The binder, a nanobody, covers a mostly helical face of a DUF1311 domain-containing protein from Pseudomonas. The surface is rich in acidic side chains, interspersed with basic, aliphatic and aromatic ones. All structures and outcomes here are computed, and none comes from an assay.

Target sequence: MKSVIAGSMLALSSQAMAGSECGQFISDVDIIECVTQESERADARLDDTFQSLLDELESQGQNNPHALEARELLIRAQNQWAAFRKTDCDAQFALDQGGSVRLPAYQFCMIDHAQQREQQLEGFID

Starting binder: QVQLVESGGGLVQAGGSLRLSCAASGYDFDIQVAGWFRQAPGKEREGVAAMYWDYDIKLYADSVKGRFTISRDKGKNTVYLQMDSLKPEDTATYYCAALVSRGGWTSRRQWGQGTQVTVSS

A model of the two together, with the target as the first chain:
């Protein structure tokens, strides 16, 4: 089941609330601090997965030059993904500037992209 | 590798003003969000003000609205806190914090060392 935006507007389960626990804070500054912490964690997990994958492809490259080619292409793809993520979230933020829910939306967009990319990279060798 | 350095603290009389600065330095980084926090002795650290770097969106704690103004200079990678109409209860160590992207995409939270603000009656 895909999580829908409408689901995030309702009271959520404790698991979904872990990513939205930041919405429970009274102060907007505390909310932003919370989402920046979540953003740091999501990017760190993605970076760990990405570096492990690059290391694995480097190791395979001892016997397979195509693994080294894949490694170089993956580095390029990650840089392109980073640019895409920013622009995609900028577009979401631009749409929301006329609305009331702009404060954490940009960072949640960035977090969601990082989590999806992590899963894509985890499946790369599988 | 990204460092935040606060300056501008000091001793000031109630009703006075101070301007805090926080300069970010390092290699190949971008700031996403920057803010100011404070901690008085025996109290928990609390958020004072924050802003998005690429968008002119500024956020304030209720206790400082109308008295404090956050701003930044993109060219100097510097965030500021203009503090007017200071009160003794504003006495605290003020910390700069930022979410920075290093290497183009990996976000990391960075904190400064803190600068003391003391407001006397």
């Amino acid at each position: 089941m895909k999580s829908v935006i409408a689901g995030s507007m309702l009271a959520l389960s404790s698991q979904a609330m872990a990513g939205s626990e930041c919405g429970q804070f009274i102060s907007d500054v505390d909310i932003i601090e919370c989402v920046t912490q979540e953003s740091e964690r999501a990017d760190a997990r993605l970076d760990d997965t990405f570096q492990s994958l690059l290391d694995e492809l480097e190791s395979q490259g001892q016997n397979n030059p195509h693994a080294l080619e894949a490694r170089e292409l993956l580095i390029r793809a990650q840089n392109q993904w980073a640019a895409f993520r920013k622009t995609d979230c900028d577009a979401q933020f631009a749409l929301d500037q006329g609305g009331s829910v702009r404060l954490p939306a940009y960072q949640f967009c960035m977090i969601d992209h990082a989590q999806q990319r992590e899963q894509q990279l985890e499946g790369f060798i599988d | 590798q990204v460092q935040l350095v606060e300056s501008g603290g000091g001793l000031v009389q109630a009703g006075g003003s101070l301007r805090l600065s926080c300069a970010a330095s390092g290699y190949d980084f971008d700031i996403q969000v920057a803010g100011w926090f404070r901690q008085a002795p025996g109290k928990e650290r609390e958020g004072v003000a924050a802003m998005y770097w690429d968008y002119d969106i500024k956020l304030y704690a209720d206790s400082v609205k109308g008295r404090f103004t956050i701003s930044r200079d993109k060219g100097k990678n510097t965030v500021y806190l203009q503090m007017d109409s200071l009160k003794p209860e504003d006495t605290a160590t003020y910390y700069c914090a930022a979410l920075v992207s290093r290497g183009g995409w990996t976000s990391r939270r960075q904190w400064g060392q803190g600068t003391q603000v003391t407001v006397s009656s």

Residues are numbered sequentially along each chain, not by an antibody scheme. Every swap is in the binder, and each mutant is built on the running best, initially the starting design.

## Mutant 1

With Tyr55His, Gly103Asn and Ser107Leu, predicted affinity for the target falls. In CDR2, His55 still lies against target Phe93 and Tyr106 but lacks the tyrosine's hydrogen bond to target Asp90. In CDR3, Asn103 only grazes the target, and Leu107 gives up the serine hydroxyl's bond to target Asp43. The lost bonds may explain the decline, and the starting design stays.

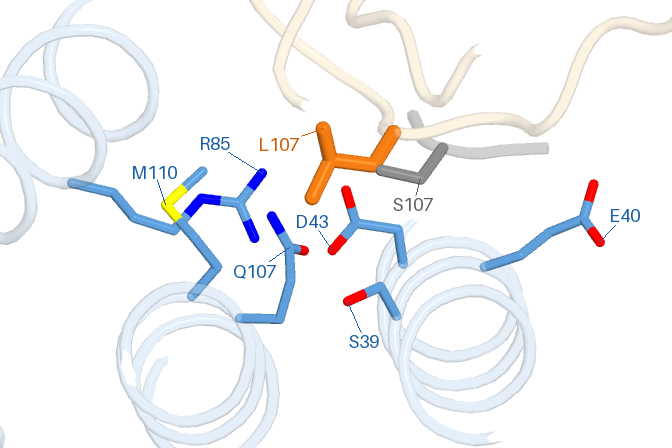
Ser107Leu near target Ser39, Asp43 and Met110, with the old side chain gray, the new one orange and target residues blue. Throughout, dashed lines are the polar contacts of just the one model drawn; the text counts only contacts that most of the models share.

## Mutant 2

Computed against the running best, Tyr55His, Ile57Val and Leu59Val together favor binding. This time His55 does hydrogen-bond to target Asp90, while keeping its aromatic neighbors. Both valines reach target Leu103, and Val59 trades target Ile32 for Val29. Compact CDR2 side chains may fit this greasy patch more snugly. All three swaps are carried forward.

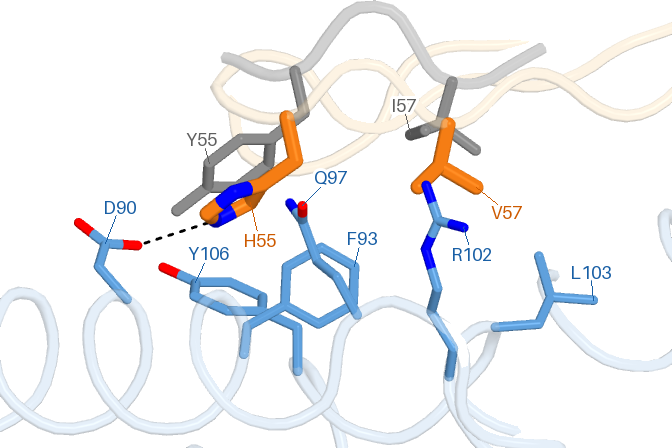
Tyr55His and Ile57Val beside target Asp90, Phe93, Leu103 and Tyr106.

## Mutant 3

When Ala50Val, Trp105Tyr and Arg109Gly are introduced, the modelled complex is much weaker. Val50 adds contact with target Ile32. In CDR3, Tyr105 bonds to target Asp47 but loses the tryptophan's contact with target Phe50 and its backbone bond to target Arg85. Gly109 forfeits a salt bridge to target Glu33, and stripping away that side chain plausibly contributes. Mutant 2 remains the running best.

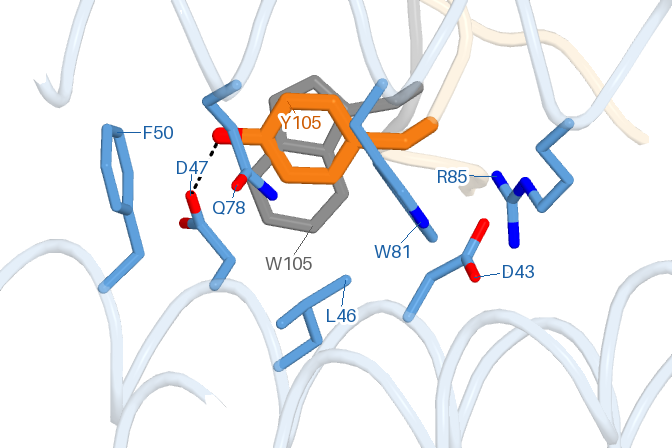
Trp105Tyr among target Leu46, Asp47, Phe50 and Trp81.

## Mutant 4

Should Val33Asn, Tyr52Pro and Leu99Ala be adopted, the target is expected to be held far more weakly. Asn33 in CDR1 gains a hydrogen bond to target Thr36, from which Ala99 in CDR3 largely withdraws. The binder's Tyr52 spans target Ile32, Phe93, Leu103, Tyr106 and Gln107, whereas proline retains only Leu103. Losing that broad ring probably matters most, and the swaps are dropped.

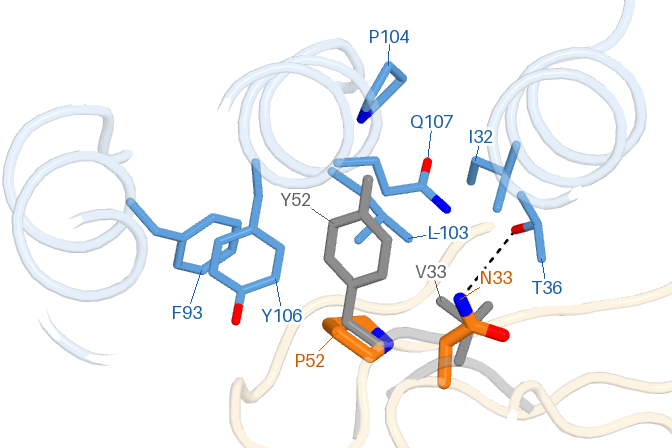
Tyr52Pro and Val33Asn facing target Ile32, Thr36, Phe93 and Leu103.

## Mutant 5

With Val59Tyr, Leu99Thr and Trp105Met, computed affinity drops. Thr99 still meets target Thr36, but Met105 keeps only target Gln78 and Ala82 from the tryptophan's wide footprint. Tyr59 reaches target Ile32 as the binder's Tyr52 loses it, suggesting that the added bulk disturbs CDR2. The running best is unchanged.

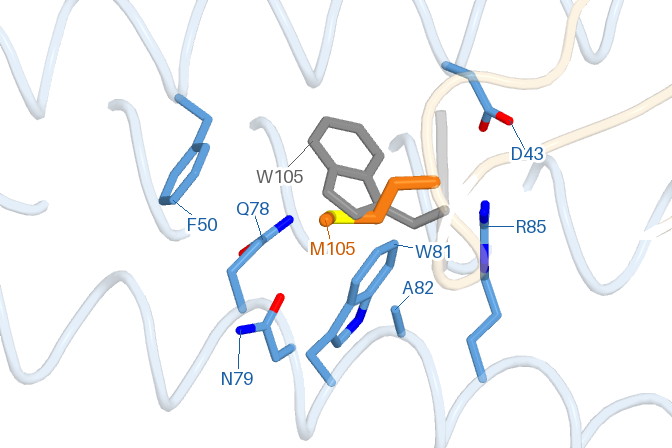
Trp105Met near target Gln78, Trp81 and Ala82.

## Mutant 6

Set against the running best, Val57Asn, Val59Ala and Arg109Gln are computed to be negative for binding. Asn57 and Ala59 both lose target Leu103, and Gln109 replaces the salt bridge to target Glu33 with a neutral hydrogen bond. Thinner nonpolar contact and the lost charge pair could each contribute. None of the swaps is kept.

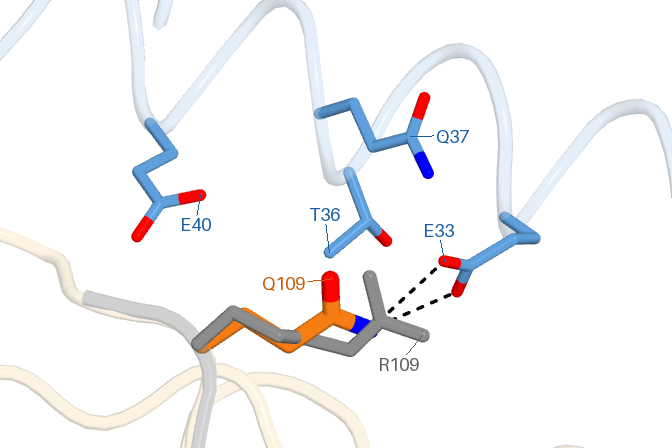
Arg109Gln beside target Glu33, Thr36 and Glu40.

## Mutant 7

When Gln32Leu, Trp105Ser and Ser107Leu are introduced, the predicted complex is tighter. Where glutamine hardly touched the target, Leu32 in CDR1 rests on target Lys86, Tyr106 and Met110. Leu107 keeps the backbone bond to target Asp43, which the binder's Thr106 now also contacts. Ser105 abandons nearly all the tryptophan's contacts, so that large ring is dispensable in this combination. The new CDR1 packing may compensate, and this mutant becomes the running best.

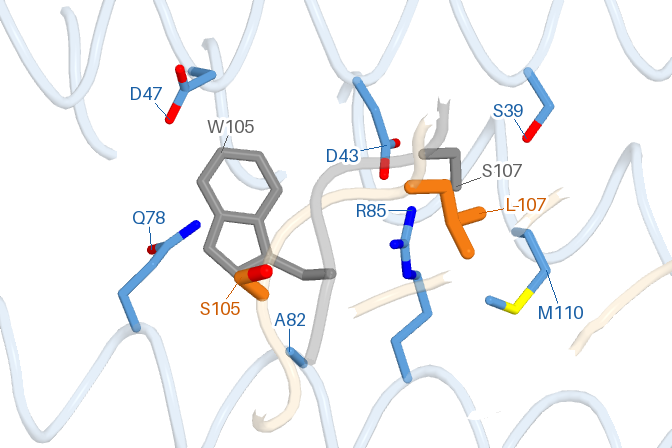
Trp105Ser and Ser107Leu near target Asp43, Ala82 and Met110.

## Mutant 8

Should Asp54Arg, Leu99Tyr and Thr106Gly be adopted, binding is predicted to be far weaker, with no reliable placement of the binder. Arg54 puts a positive charge where aspartate paired with target Lys86, and Tyr99 adds bulk at target Thr36. Gly106 removes a side chain that touched target Asp43 and Asp47. Repulsion or crowding is plausible but unproven, and Mutant 7 stands.

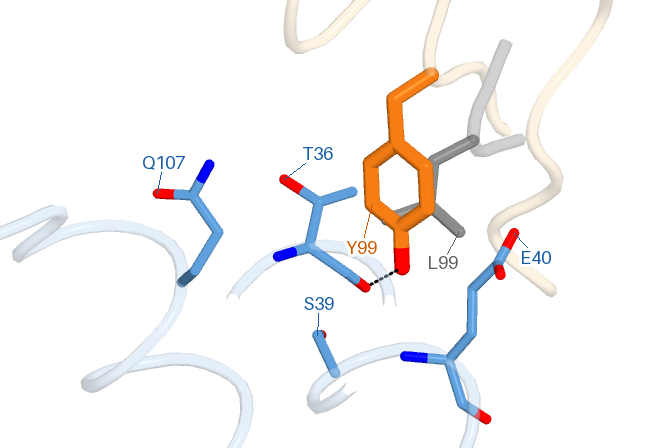
Leu99Tyr near target Thr36, Ser39 and Glu40.

## Mutant 9

With Leu32Met, Tyr52Leu and His55Leu, predicted affinity falls sharply, and the binding geometry is uncertain. Met32 stays nonpolar, but the leucines remove the CDR2 rings that lay against target Phe93 and Tyr106. Neither can replace the side-chain hydrogen bonds to target Asp90 and the backbone of target Leu103. Greasiness alone seems insufficient here, and the swaps are discarded.

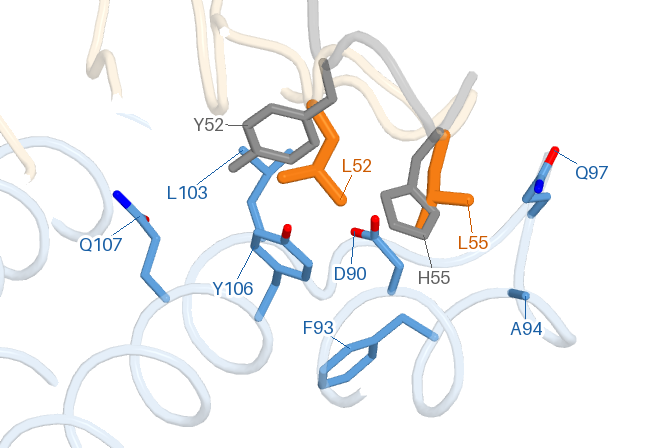
Tyr52Leu and His55Leu near target Asp90, Phe93 and Tyr106.

## Mutant 10

Compared with the running best, Gly103Asn, Thr106Gly and Arg109Phe are computed to be positive for binding. Asn103 and Gly106 form backbone hydrogen bonds to target Ala83 and Asp43, respectively. Phe109 lies across target Glu33, Thr36 and Gln37, showing how a ring can use the carbon atoms of polar side chains. The arginine's salt bridge disappears, but the binder's framework Arg45 now pairs with target Glu33, perhaps offsetting the loss. All three swaps are carried forward.

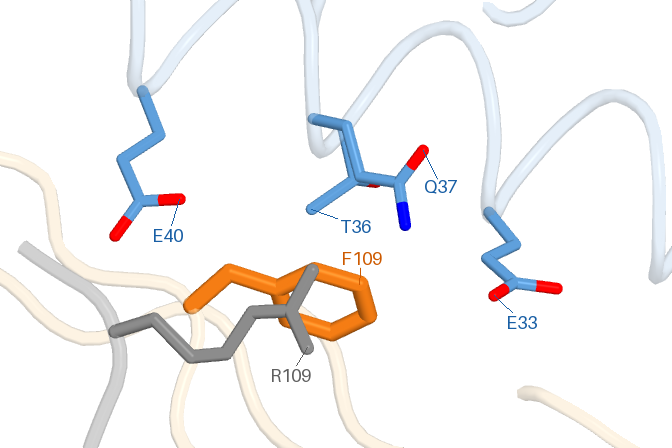
Arg109Phe beside target Glu33, Thr36 and Gln37.

## Mutant 11

When Tyr52Asp, Gly106Ala and Phe109Leu are introduced, the complex is predicted to be much weaker and cannot be modelled with confidence. Asp52 places a short, charged group where tyrosine covered a largely nonpolar patch, a likely penalty. Ala106 may restrict the backbone that bonded to target Asp43, and Leu109 removes the ring over target Thr36. Mutant 10 stays ahead.

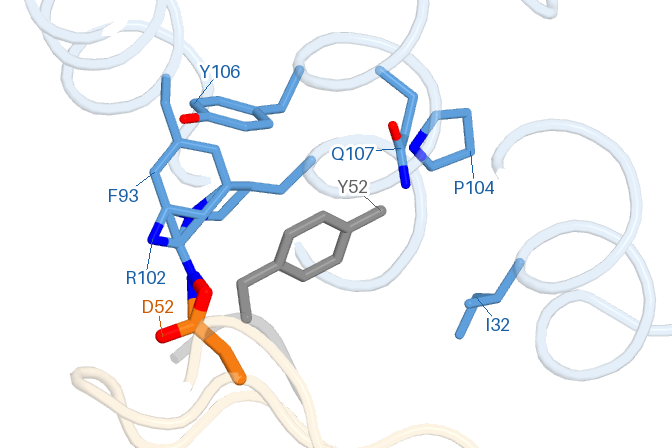
Tyr52Asp near target Ile32, Phe93 and Tyr106.

## Mutant 12

Should Tyr52His, Asn103Asp and Gly104Ser be adopted, the expected grip is far weaker, and no dependable arrangement emerges. Histidine keeps a ring but may be too small and polar to cover the tyrosine's site. The other swaps alter CDR3 residues whose backbones bonded to target Ala83 and Arg85, so the cause cannot be isolated. None is retained.

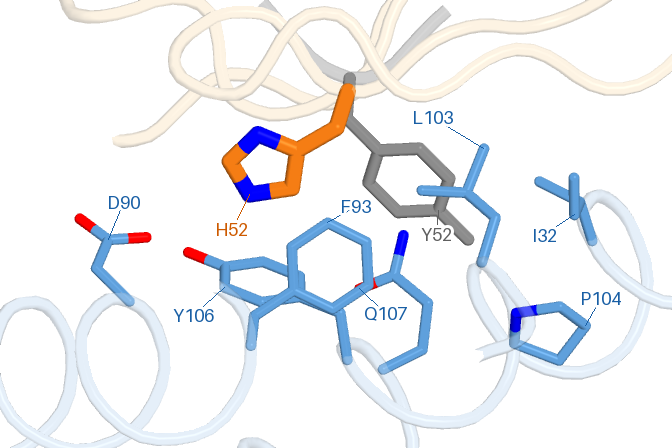
Tyr52His near target Ile32, Phe93 and Gln107.

## Mutant 13

With Tyr52Glu, Gly106Asp and Phe109Tyr, modelled affinity falls steeply. Tyr109 reproduces the phenylalanine's contacts. Glu52 touches target Phe93 and Leu103 but loses target Ile32, Tyr106 and Gln107, while Asp106 brings a like charge close to target Asp47. The binder's His55 also loses its bond to target Asp90. The two new acids are the likelier causes, and the running best holds.

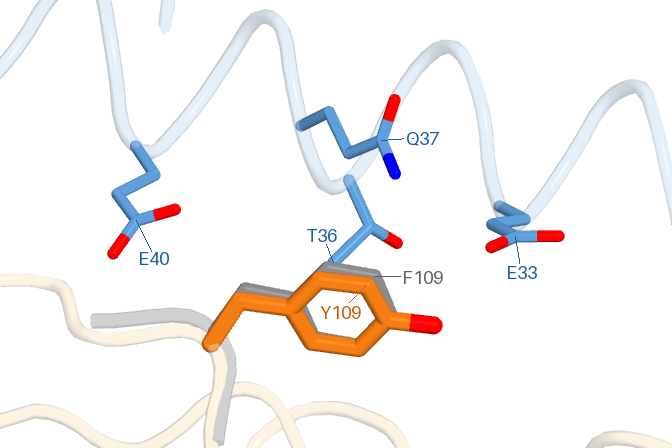
Phe109Tyr beside target Glu33, Thr36 and Gln37.

## Mutant 14

Computed against the running best, Val59Asp, Gly104Ile and Ser105Gly are strongly negative for binding, though the binder's position is unresolved. Asp59 sets a carboxylate where valine touched target Asp28 and Ile32, inviting repulsion. Branched Ile104 could strain the backbone that bonded to target Arg85, whereas Gly105 removes little direct contact. The swaps are set aside.

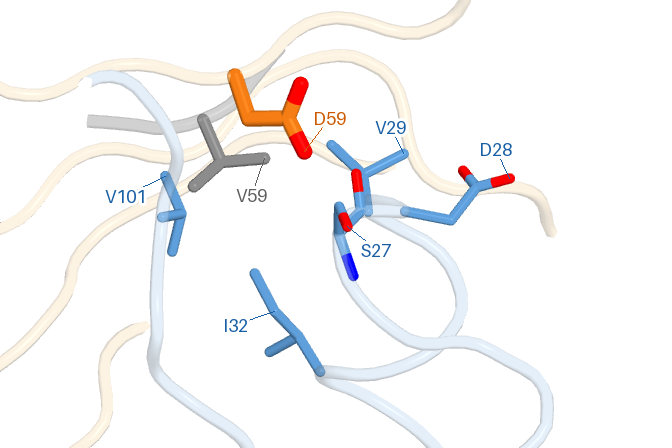
Val59Asp near target Asp28, Val29 and Ile32.

## Mutant 15

When Asp30Asn, Tyr52Arg and Gly106Leu are introduced, the predicted complex is far weaker, without a trustworthy structure. Asn30 removes a negative charge from CDR1 beside target Lys86. Arg52 offers a flexible, charged chain in place of the ring against target Phe93, and Leu106 may crowd target Asp43. Any of these could contribute, and none is kept.

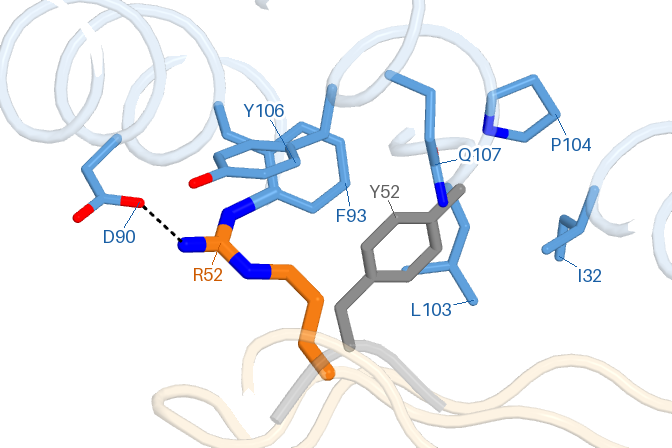
Tyr52Arg near target Ile32, Phe93 and Tyr106.

## What the target wants

Mutant 10 is the best design overall, with a confidently modelled interface and much stronger predicted binding than the start. It carries Gln32Leu, Tyr55His, Ile57Val, Leu59Val, Gly103Asn, Trp105Ser, Thr106Gly, Ser107Leu and Arg109Phe. These include every swap from Mutant 1, a reminder that a swap's value can depend on its company.

Final binder: QVQLVESGGGLVQAGGSLRLSCAASGYDFDILVAGWFRQAPGKEREGVAAMYWDHDVKVYADSVKGRFTISRDKGKNTVYLQMDSLKPEDTATYYCAALVSRNGSGLRFQWGQGTQVTVSS

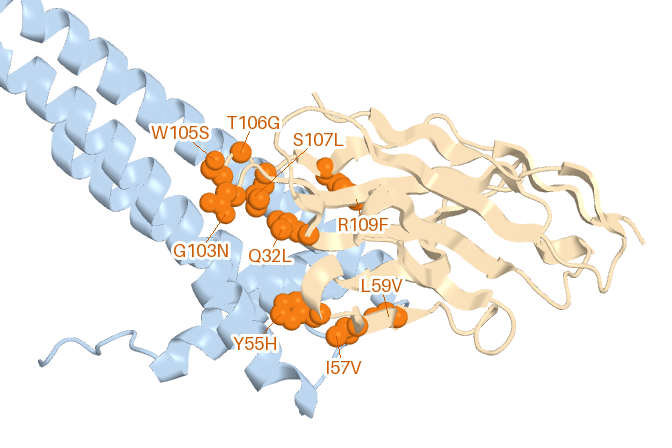
The whole final complex, with the target pale blue, the binder pale orange and side chains that differ from the start as orange spheres.

The predictions favor keeping the binder's Tyr52 against target Ile32, Phe93, Tyr106 and Gln107. Every mutant replacing it fares far worse, although always with other swaps. Around it, they favor modest nonpolar side chains at binder positions 32, 57 and 59, with His55 bonding to target Asp90. The binder's Asp54 and Arg45 supply the opposite charges for target Lys86 and Glu33.

In CDR3, the predictions favor Leu99 and Phe109 over target Thr36 and Leu107 against target Asp43 and Met110. Asn103, Gly104 and Gly106 provide backbone bonds to the target, and position 105 can be small. The changes to avoid appear to be losing the tyrosine at 52, reversing the charge at 54, enlarging the glycines at 104 and 106, and placing acids next to target Asp28 or Asp47.